# Single-residue swaps in a nanobody against an OmpA-like domain

The target was an OmpA-like domain-containing protein from Aliarcobacter cryaerophilus, possibly represented here by a single domain. The site combined helices, β-strands and neighbouring loops, and the binder was a 126-residue nanobody (VHH). All structures and binding outcomes described here were predicted by computation, and none came from an assay.

Target sequence: MPMDNVFAIGKADANQTGKDWLRVLANSLKNKNYKEIKVERHTDNIPINTSSYPSNWELSSARASSAVRFLIENGMDINKIAALGYAETKPLVDNNSDTNRAKNRRVEIIIVGNTDINK

Starting nanobody: EVQLVESGGGLVQAGDSLRLSCTASGRPVENLQVAWFRQAPGKEREFVSVIEAIIGSTDYADSVRGRFSISADSAKNTVYLQMNSLKPEDTAVYYCAVVYLTYGTDKSAPETYRHWGQGTQVTVSS

Structure prediction before any mutation:
Amino acid sequence: MPMDNVFAIGKADANQTGKDWLRVLANSLKNKNYKEIKVERHTDNIPINTSSYPSNWELSSARASSAVRFLIENGMDINKIAALGYAETKPLVDNNSDTNRAKNRRVEIIIVGNTDINK
Amino acid sequence: EVQLVESGGGLVQAGDSLRLSCTASGRPVENLQVAWFRQAPGKEREFVSVIEAIIGSTDYADSVRGRFSISADSAKNTVYLQMNSLKPEDTAVYYCAVVYLTYGTDKSAPETYRHWGQGTQVTVSS
Repeated sequence: MPMDNVFAIGKADANQTGKDWLRVLANSLKNKNYKEIKVERHTDNIPINTSSYPSNWELSSARASSAVRFLIENGMDINKIAALGYAETKPLVDNNSDTNRAKNRRVEIIIVGNTDINK
Repeated sequence: EVQLVESGGGLVQAGDSLRLSCTASGRPVENLQVAWFRQAPGKEREFVSVIEAIIGSTDYADSVRGRFSISADSAKNTVYLQMNSLKPEDTAVYYCAVVYLTYGTDKSAPETYRHWGQGTQVTVSS
């Protein structure tokens, strides 16, 4: 499936479904003790070159940034959050079918430092 | 590095209950997406249940919904799978698996998960 479940095709801002998920996440993390939240955006290997986004680097970075801004608006600490775009460079699975490419189009949330194991 | 150890498997009769445990080291399970999969002899690995404890989210395969329950104990860094009303069809090796919290992925697909335990055998006799 070529459609991104969190973002509209070719857009940096999350669609309503993606916003709902991010809002639940922000609410769940309010008043929790953590060091940093990393929002990582990954694409499939289909090239993009639009007037707004010359490559998957710009697209993934803009989408990660948009998600971070939304999380901050919903109460996440601006001093403990970062956005990272990886383009197509870290696939979960080979980009050899529409099904597999859909699995690579994802947002990962990494919660750092609220655990003694990672000190 | 996350390491996972499953336990609690065994031989039981149809209708019995078992509780499986997945104890993690390296990262707190409350910050991860933790799933149970199972694999019967000659079959593909299939999704059983998933928990994202930090956001209070759980889900189940249709074949186990209403019979199995997934939960987490952050103090013990352990995820449990309570299996009630067991059937011979539940016979399999049960694996726990983890990945970072994700959106836009298929939580029921084995390839979504980065780290896997070694498995614990559950055998349900008729």

Residues are numbered sequentially along each chain, not by an antibody scheme. In the starting model, CDR1 lay near target Ile111, Asn114 and Thr115, and CDR2 met the helical stretch from Leu25 to Lys32. CDR3 ran along the target strand from Arg106 to Ile110 and also reached Trp21 and Lys103. Each round made one swap in the parent, meaning the best design up to that point.

## Round 1: Glu111Asn

Glu111Asn was predicted to be a wash. In CDR3, Glu111 had rested against target Val93 and Lys103, forming a salt bridge with the lysine. Asparagine kept the packing without the charge pair, and binder Pro28 lost contact with target Thr115. The salt bridge therefore appeared dispensable. The parent was retained.

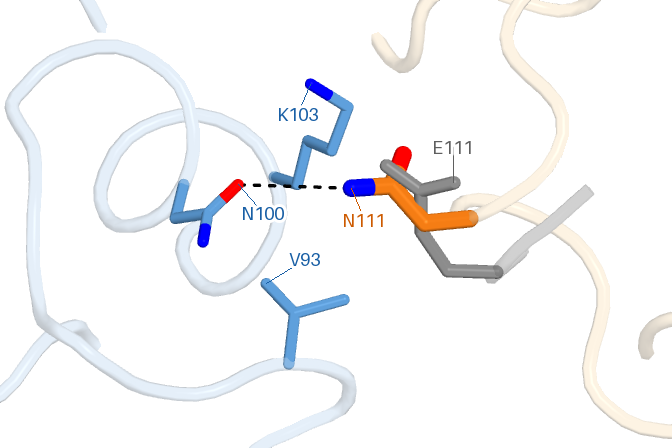
Glu111Asn near target Val93, Asn100 and Lys103, with the old side chain gray, the new one orange and target residues blue. Here and below, any dashes link polar atoms that lie close in one sampled model; only those that persist from model to model count as bonds in the text.

## Round 2: Gly104Met

Next to the parent, the Gly104Met variant was predicted to bind about equally well. This CDR3 glycine had only grazed target Val6, Ala102 and Arg105, and methionine found no lasting partner. Binder Leu101 gained packing on target Trp21, and a hydrogen bond to the target Val107 backbone passed from binder Tyr103 to Thr102. Packing on target Glu108 and Thr115 was lost. These changes may have cancelled out, and the glycine was kept.

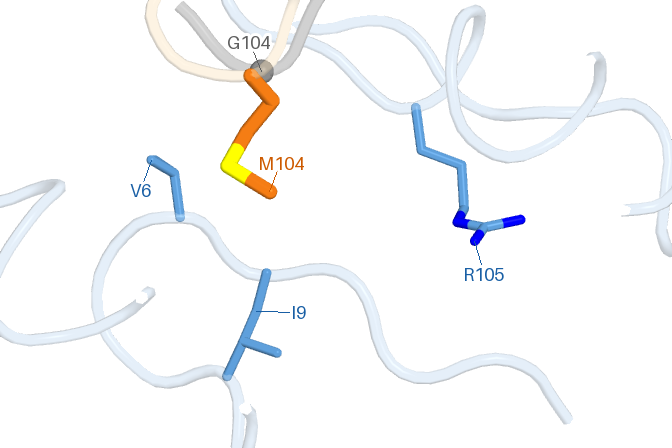
Gly104Met beside target Val6, Ile9 and Arg105.

## Round 3: Glu30Asp

The Glu30Asp mutation spared predicted affinity. In CDR1, the glutamate had brushed target Asn114. The shorter aspartate, with the same charge, settled against target Ile117, while binder Pro28 left target Thr115. This exchange of peripheral contacts was not adopted.

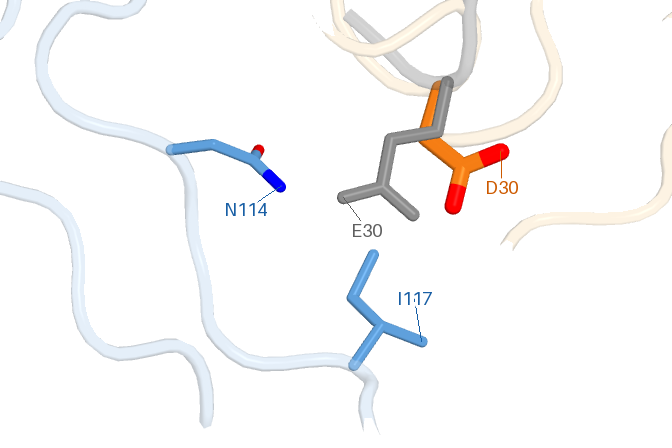
Glu30Asp with target Asn114 and Ile117.

## Round 4: Leu101Glu

Leu101Glu left the nanobody a far weaker binder in the prediction. Leu101, in CDR3, had formed a backbone-to-backbone hydrogen bond with target Ile109. The variant could not be placed reliably on the target, so its contacts were unknown. A plausible cause was the cost of burying a carboxylate near target Leu25 and Ile109, which offer it no polar side chain. Leucine was retained.

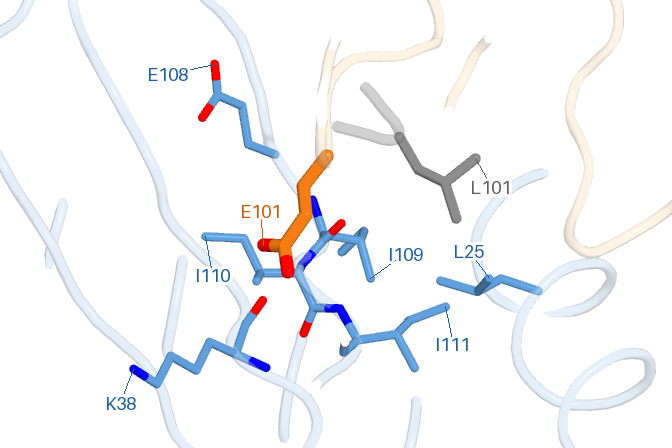
Leu101Glu laid onto the parent's pose, among target Leu25, Lys38 and Glu108 to Ile111.

## Round 5: Glu52Gln

Glu52Gln was likely an improvement, according to the prediction. The CDR2 glutamate had made no persistent target contact, whereas glutamine hydrogen-bonded to target Trp21. Binder Thr105 also gained a hydrogen bond to the target Lys103 backbone, and binder Thr102 came off target Glu108. A neutral amide is cheaper to desolvate than a carboxylate, which may have suited the approach to an aromatic ring. This variant became the parent.

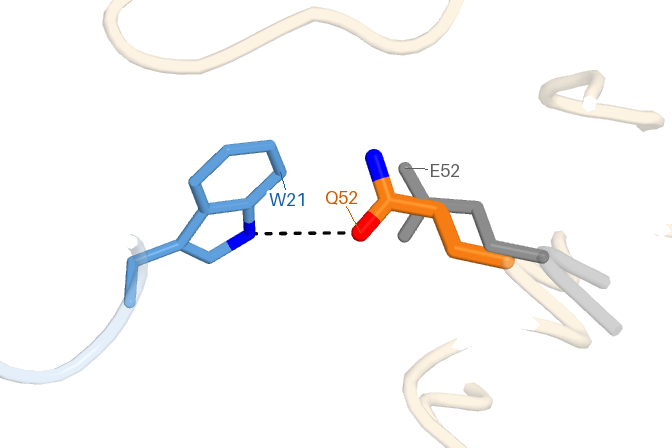
Glu52Gln next to target Trp21.

## Round 6: Thr105Gly

Compared with the new parent, the Thr105Gly variant was predicted to bind better. The CDR3 threonine had hydrogen-bonded to the target Lys103 backbone and leaned on target Arg106. Glycine instead formed a main-chain hydrogen bond with the backbone of target Arg105, and binder Thr102 took over the packing on Arg106. Removing the side chain probably let the backbones approach in a more favorable geometry. The swap was carried forward with Glu52Gln.

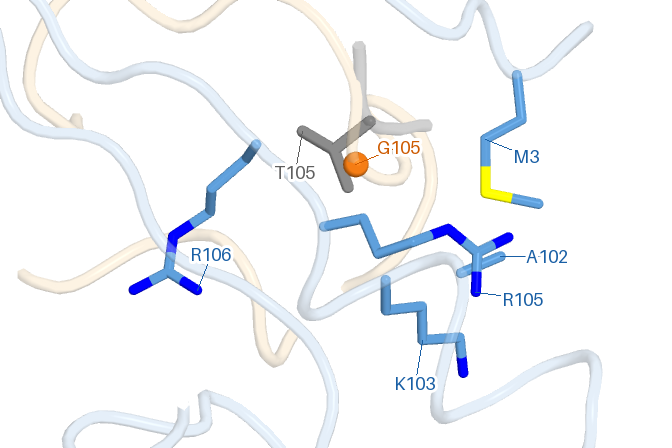
Thr105Gly among target Met3, Ala102, Lys103, Arg105 and Arg106.

## Round 7: Val99Thr

The Val99Thr mutation boosted predicted affinity. Neither residue at this CDR3 position held a stable contact with the target, so the contacts did not explain the gain. Threonine resembles valine with a hydroxyl in place of a methyl, and an effect on the loop's own conformation was possible. The swap joined Glu52Gln/Thr105Gly in the parent.

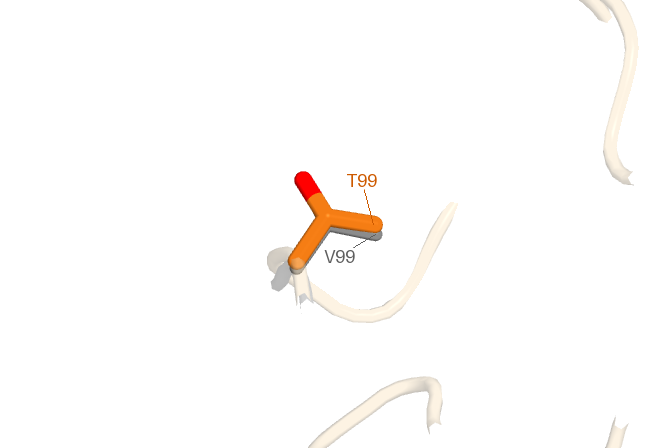
Val99Thr, with no target residue near enough to be drawn.

## Round 8: Gly26Ser

Gly26Ser left the nanobody an equally good binder, as modelled. The CDR1 glycine had skimmed target Asn118, and serine skimmed Lys119 instead. Both lay at the very end of the target chain, where the added hydroxyl found no firm partner. The parent was unchanged.

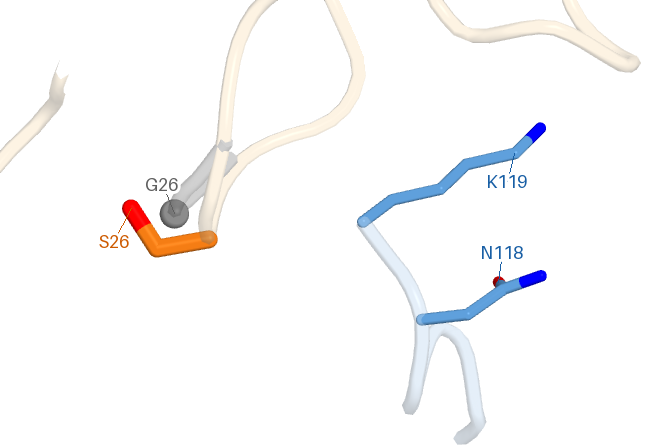
Gly26Ser near target Asn118 and Lys119.

## Round 9: Ile55Val

Ile55Val was expected to make little difference to binding. In CDR2, Ile55 sat against Trp21, Val24 and Leu25 on the target helix. Valine, one carbon smaller, reached the same residues, suggesting that this hydrophobic patch did not need isoleucine's full length. The swap was set aside.

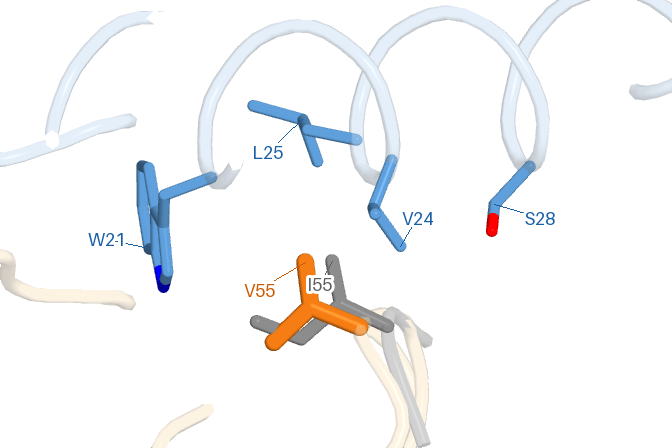
Ile55Val against target Trp21, Val24, Leu25 and Ser28.

## Round 10: Glu111Trp

Relative to the parent, the Glu111Trp variant was predicted to bind worse. Tryptophan gave up the salt bridge to target Lys103 and spread across target Leu92, Val93 and Lys103. Binder Asp106 gained packing on that lysine, while binder Ala109 lost it. Because asparagine had removed the same salt bridge without penalty, albeit in an earlier parent, the bulky ring disturbing CDR3 seemed the likelier cause. Glutamate was kept.

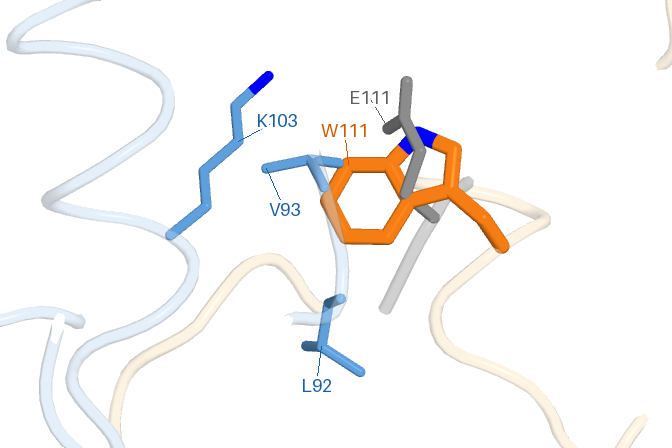
Glu111Trp with target Leu92, Val93 and Lys103.

## Round 11: Ile55Leu

The Ile55Leu mutation had little effect on computed affinity. Leucine covered target Trp21, Val24 and Leu25 as isoleucine had. Binder Leu101, however, lost its packing on target Trp21, Leu25 and Ile109, and the contacts did not explain why this carried no penalty. Position 55 thus accepted each aliphatic side chain tried, and isoleucine stayed.

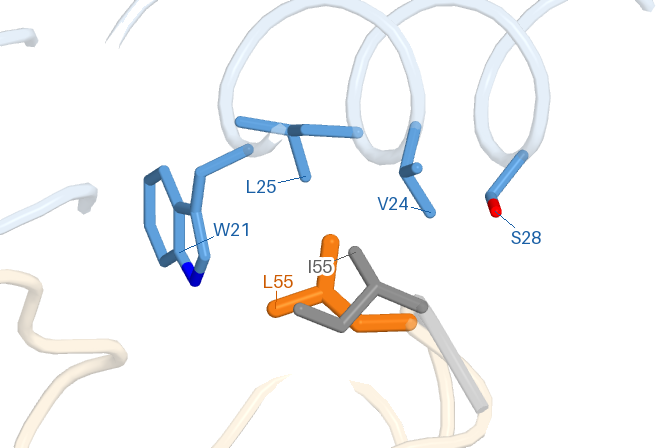
Ile55Leu against target Trp21, Val24, Leu25 and Ser28.

## Round 12: Leu101Ser

Leu101Ser made the nanobody a much weaker predicted binder. In this parent, Leu101 nestled among target Trp21, Leu25 and Ile109. Serine preserved the backbone hydrogen bond to Ile109 but none of the packing, and the salt bridge from binder Glu111 to target Lys103 also disappeared. Together with Leu101Glu, this suggested that the position needed a sizeable nonpolar side chain and that backbone pairing alone was insufficient. The parent was retained.

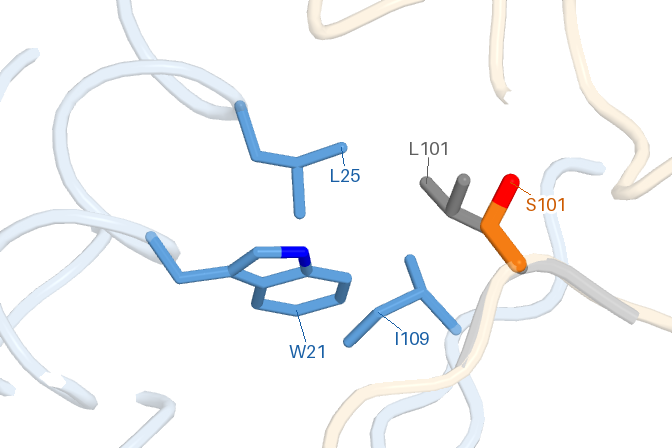
Leu101Ser among target Trp21, Leu25 and Ile109.

## Round 13: Pro28Val

Pro28Val was likely neutral for predicted binding. The CDR1 proline had rested on target Ile117. Valine gave up that contact and hydrogen-bonded through its backbone to target Asp116, perhaps using the amide hydrogen that proline lacks. The trade appeared even, and proline was kept.

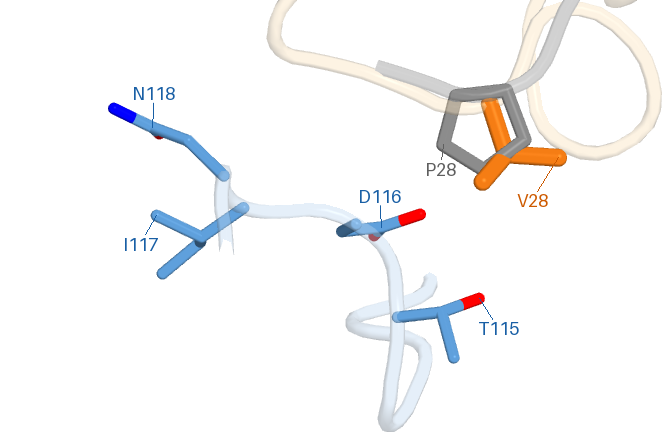
Pro28Val alongside target Thr115, Asp116, Ile117 and Asn118.

## Round 14: Ser108Gly

Set against the parent, the Ser108Gly variant was modelled to bind just as well. Neither serine nor glycine at this CDR3 position engaged the target consistently. Unlike at binder position 105, removing the side chain produced no new backbone bond, and the swap was not adopted.

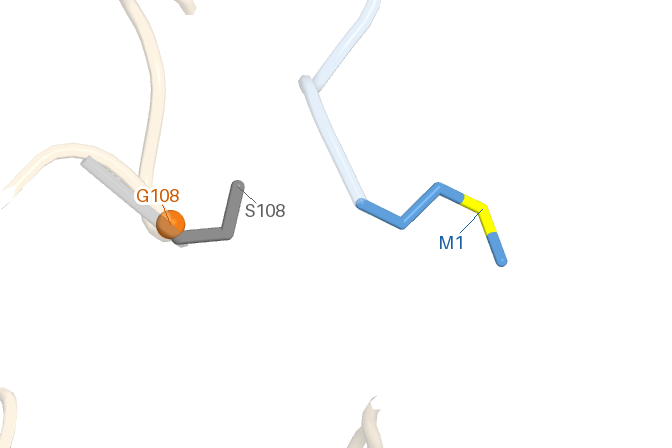
Ser108Gly with target Met1.

## Round 15: Tyr100His

The Tyr100His mutation preserved predicted affinity. In CDR3, Tyr100 had lain across Glu108 and Ile110 of the target strand. The smaller histidine ring kept only the Ile110 contact, implying that packing on Glu108 contributed little. Tyrosine remained in the parent.

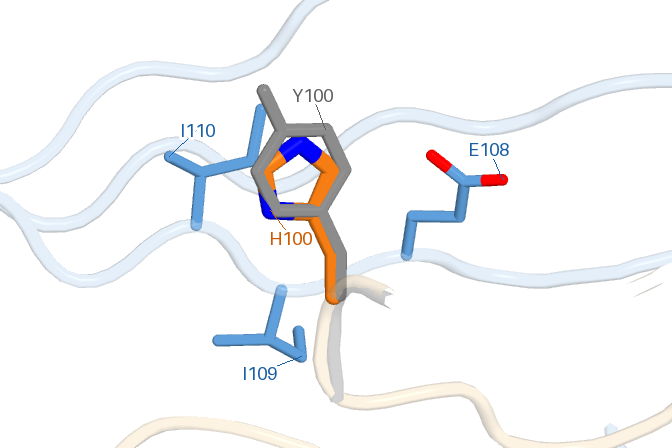
Tyr100His over target Glu108, Ile109 and Ile110.

## Round 16: Gly105Ala

Gly105Ala left the nanobody a weaker binder by prediction. Alanine touched target Arg106, as threonine once had, and the backbone hydrogen bond to target Arg105 was lost. Binder Thr102 also came off target Arg106, and binder Tyr100 off target Glu108. With both alanine and threonine faring worse than glycine, even a methyl group seemed enough to hinder the backbone pairing. Glycine was retained.

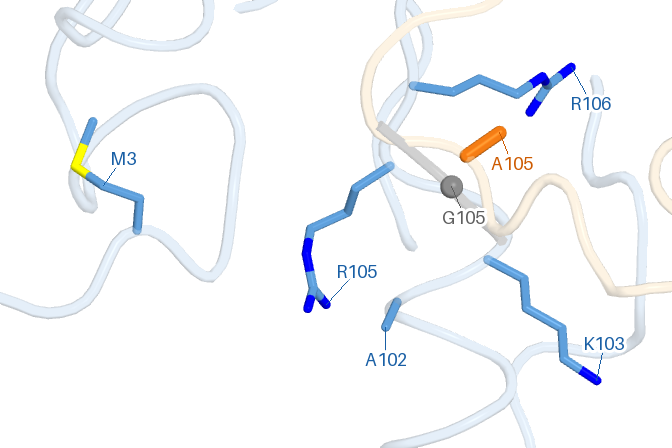
Gly105Ala among target Met3, Ala102, Lys103, Arg105 and Arg106.

## Round 17: Gly26His

Gly26His was predicted to be neither a gain nor a setback. Glycine had made only glancing contact with target Asn118, and histidine did little more with Ile117 and Asn118. Elsewhere, binder Gln52 gained packing on target Trp21. Like serine, the larger side chain found no firm hold on the target's tail, and the parent stood.

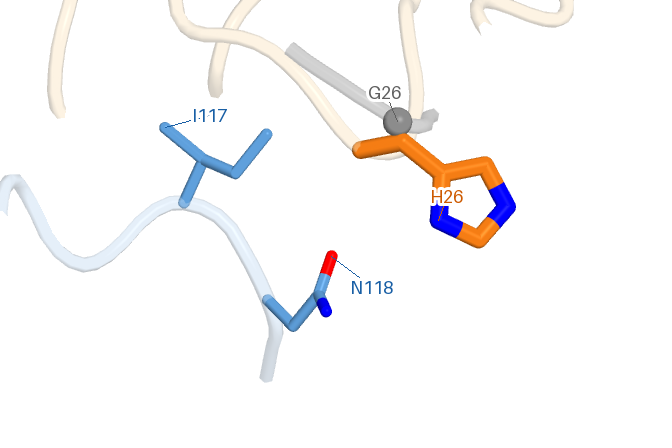
Gly26His near target Ile117 and Asn118.

## Round 18: Ile54Val

Next to the parent, the Ile54Val variant was expected to bind similarly. Both residues at this CDR2 position hydrogen-bonded through the backbone to target Ser28 and rested on target Leu29. The extra carbon of isoleucine was apparently needed for neither contact. The swap was not carried forward.

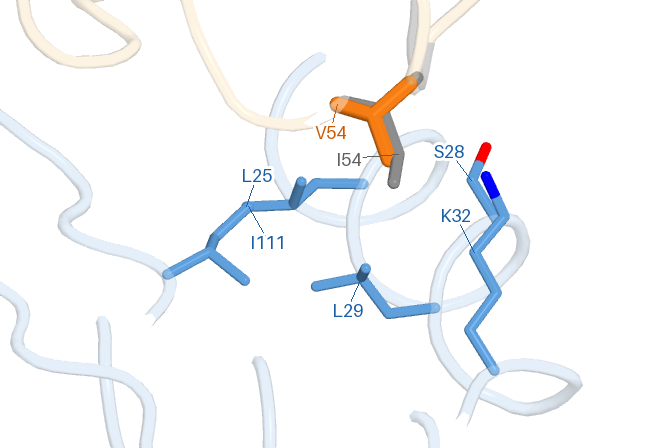
Ile54Val with target Leu25, Ser28, Leu29, Lys32 and Ile111.

## The resulting design

The best design overall was Glu52Gln/Val99Thr/Thr105Gly. It was predicted to bind far better than the starting nanobody, and its interface was modelled with confidence.

Final nanobody: EVQLVESGGGLVQAGDSLRLSCTASGRPVENLQVAWFRQAPGKEREFVSVIQAIIGSTDYADSVRGRFSISADSAKNTVYLQMNSLKPEDTAVYYCAVTYLTYGGDKSAPETYRHWGQGTQVTVSS

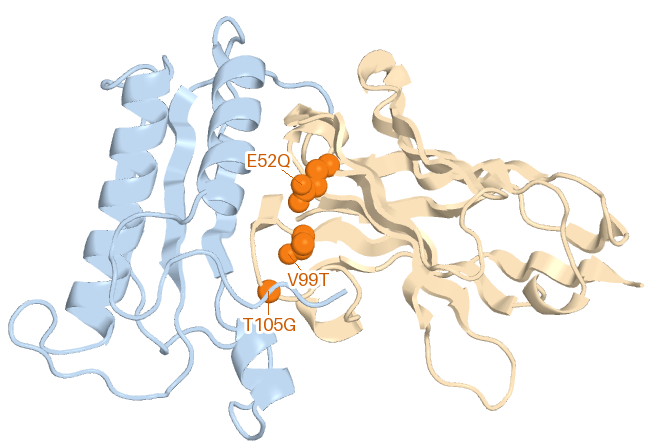
The whole final complex, with the target pale blue, the binder pale orange and the side chains that differ from the start as orange spheres.

## What the predictions favored for this target

The predictions favored a CDR3 that paired its backbone with the target's, joining binder Leu101, Tyr103 and Gly105 to target Ile109, Val107 and Arg105, respectively. Binder position 101 called for a hydrophobic side chain such as leucine, facing target Trp21, Leu25 and Ile109, and position 105 did best with glycine. Binder Tyr103 also packed against target Val6, Thr17, Gly18 and Trp21, although it was never swapped and its importance remained untested.

In CDR2, neutral glutamine was favored over glutamate at position 52, beside target Trp21. Aliphatic residues at binder positions 54 and 55 covered the target helix, with some latitude in size. Threonine was preferred to valine at binder position 99, for reasons the contacts did not reveal. The swaps tried in CDR1 and at binder positions 100, 104 and 108 made little difference, and the salt bridge from binder Glu111 appeared optional.

The changes to avoid, by these predictions, were a charged or small polar residue at binder position 101, a side chain at 105, and a ring as bulky as tryptophan at 111.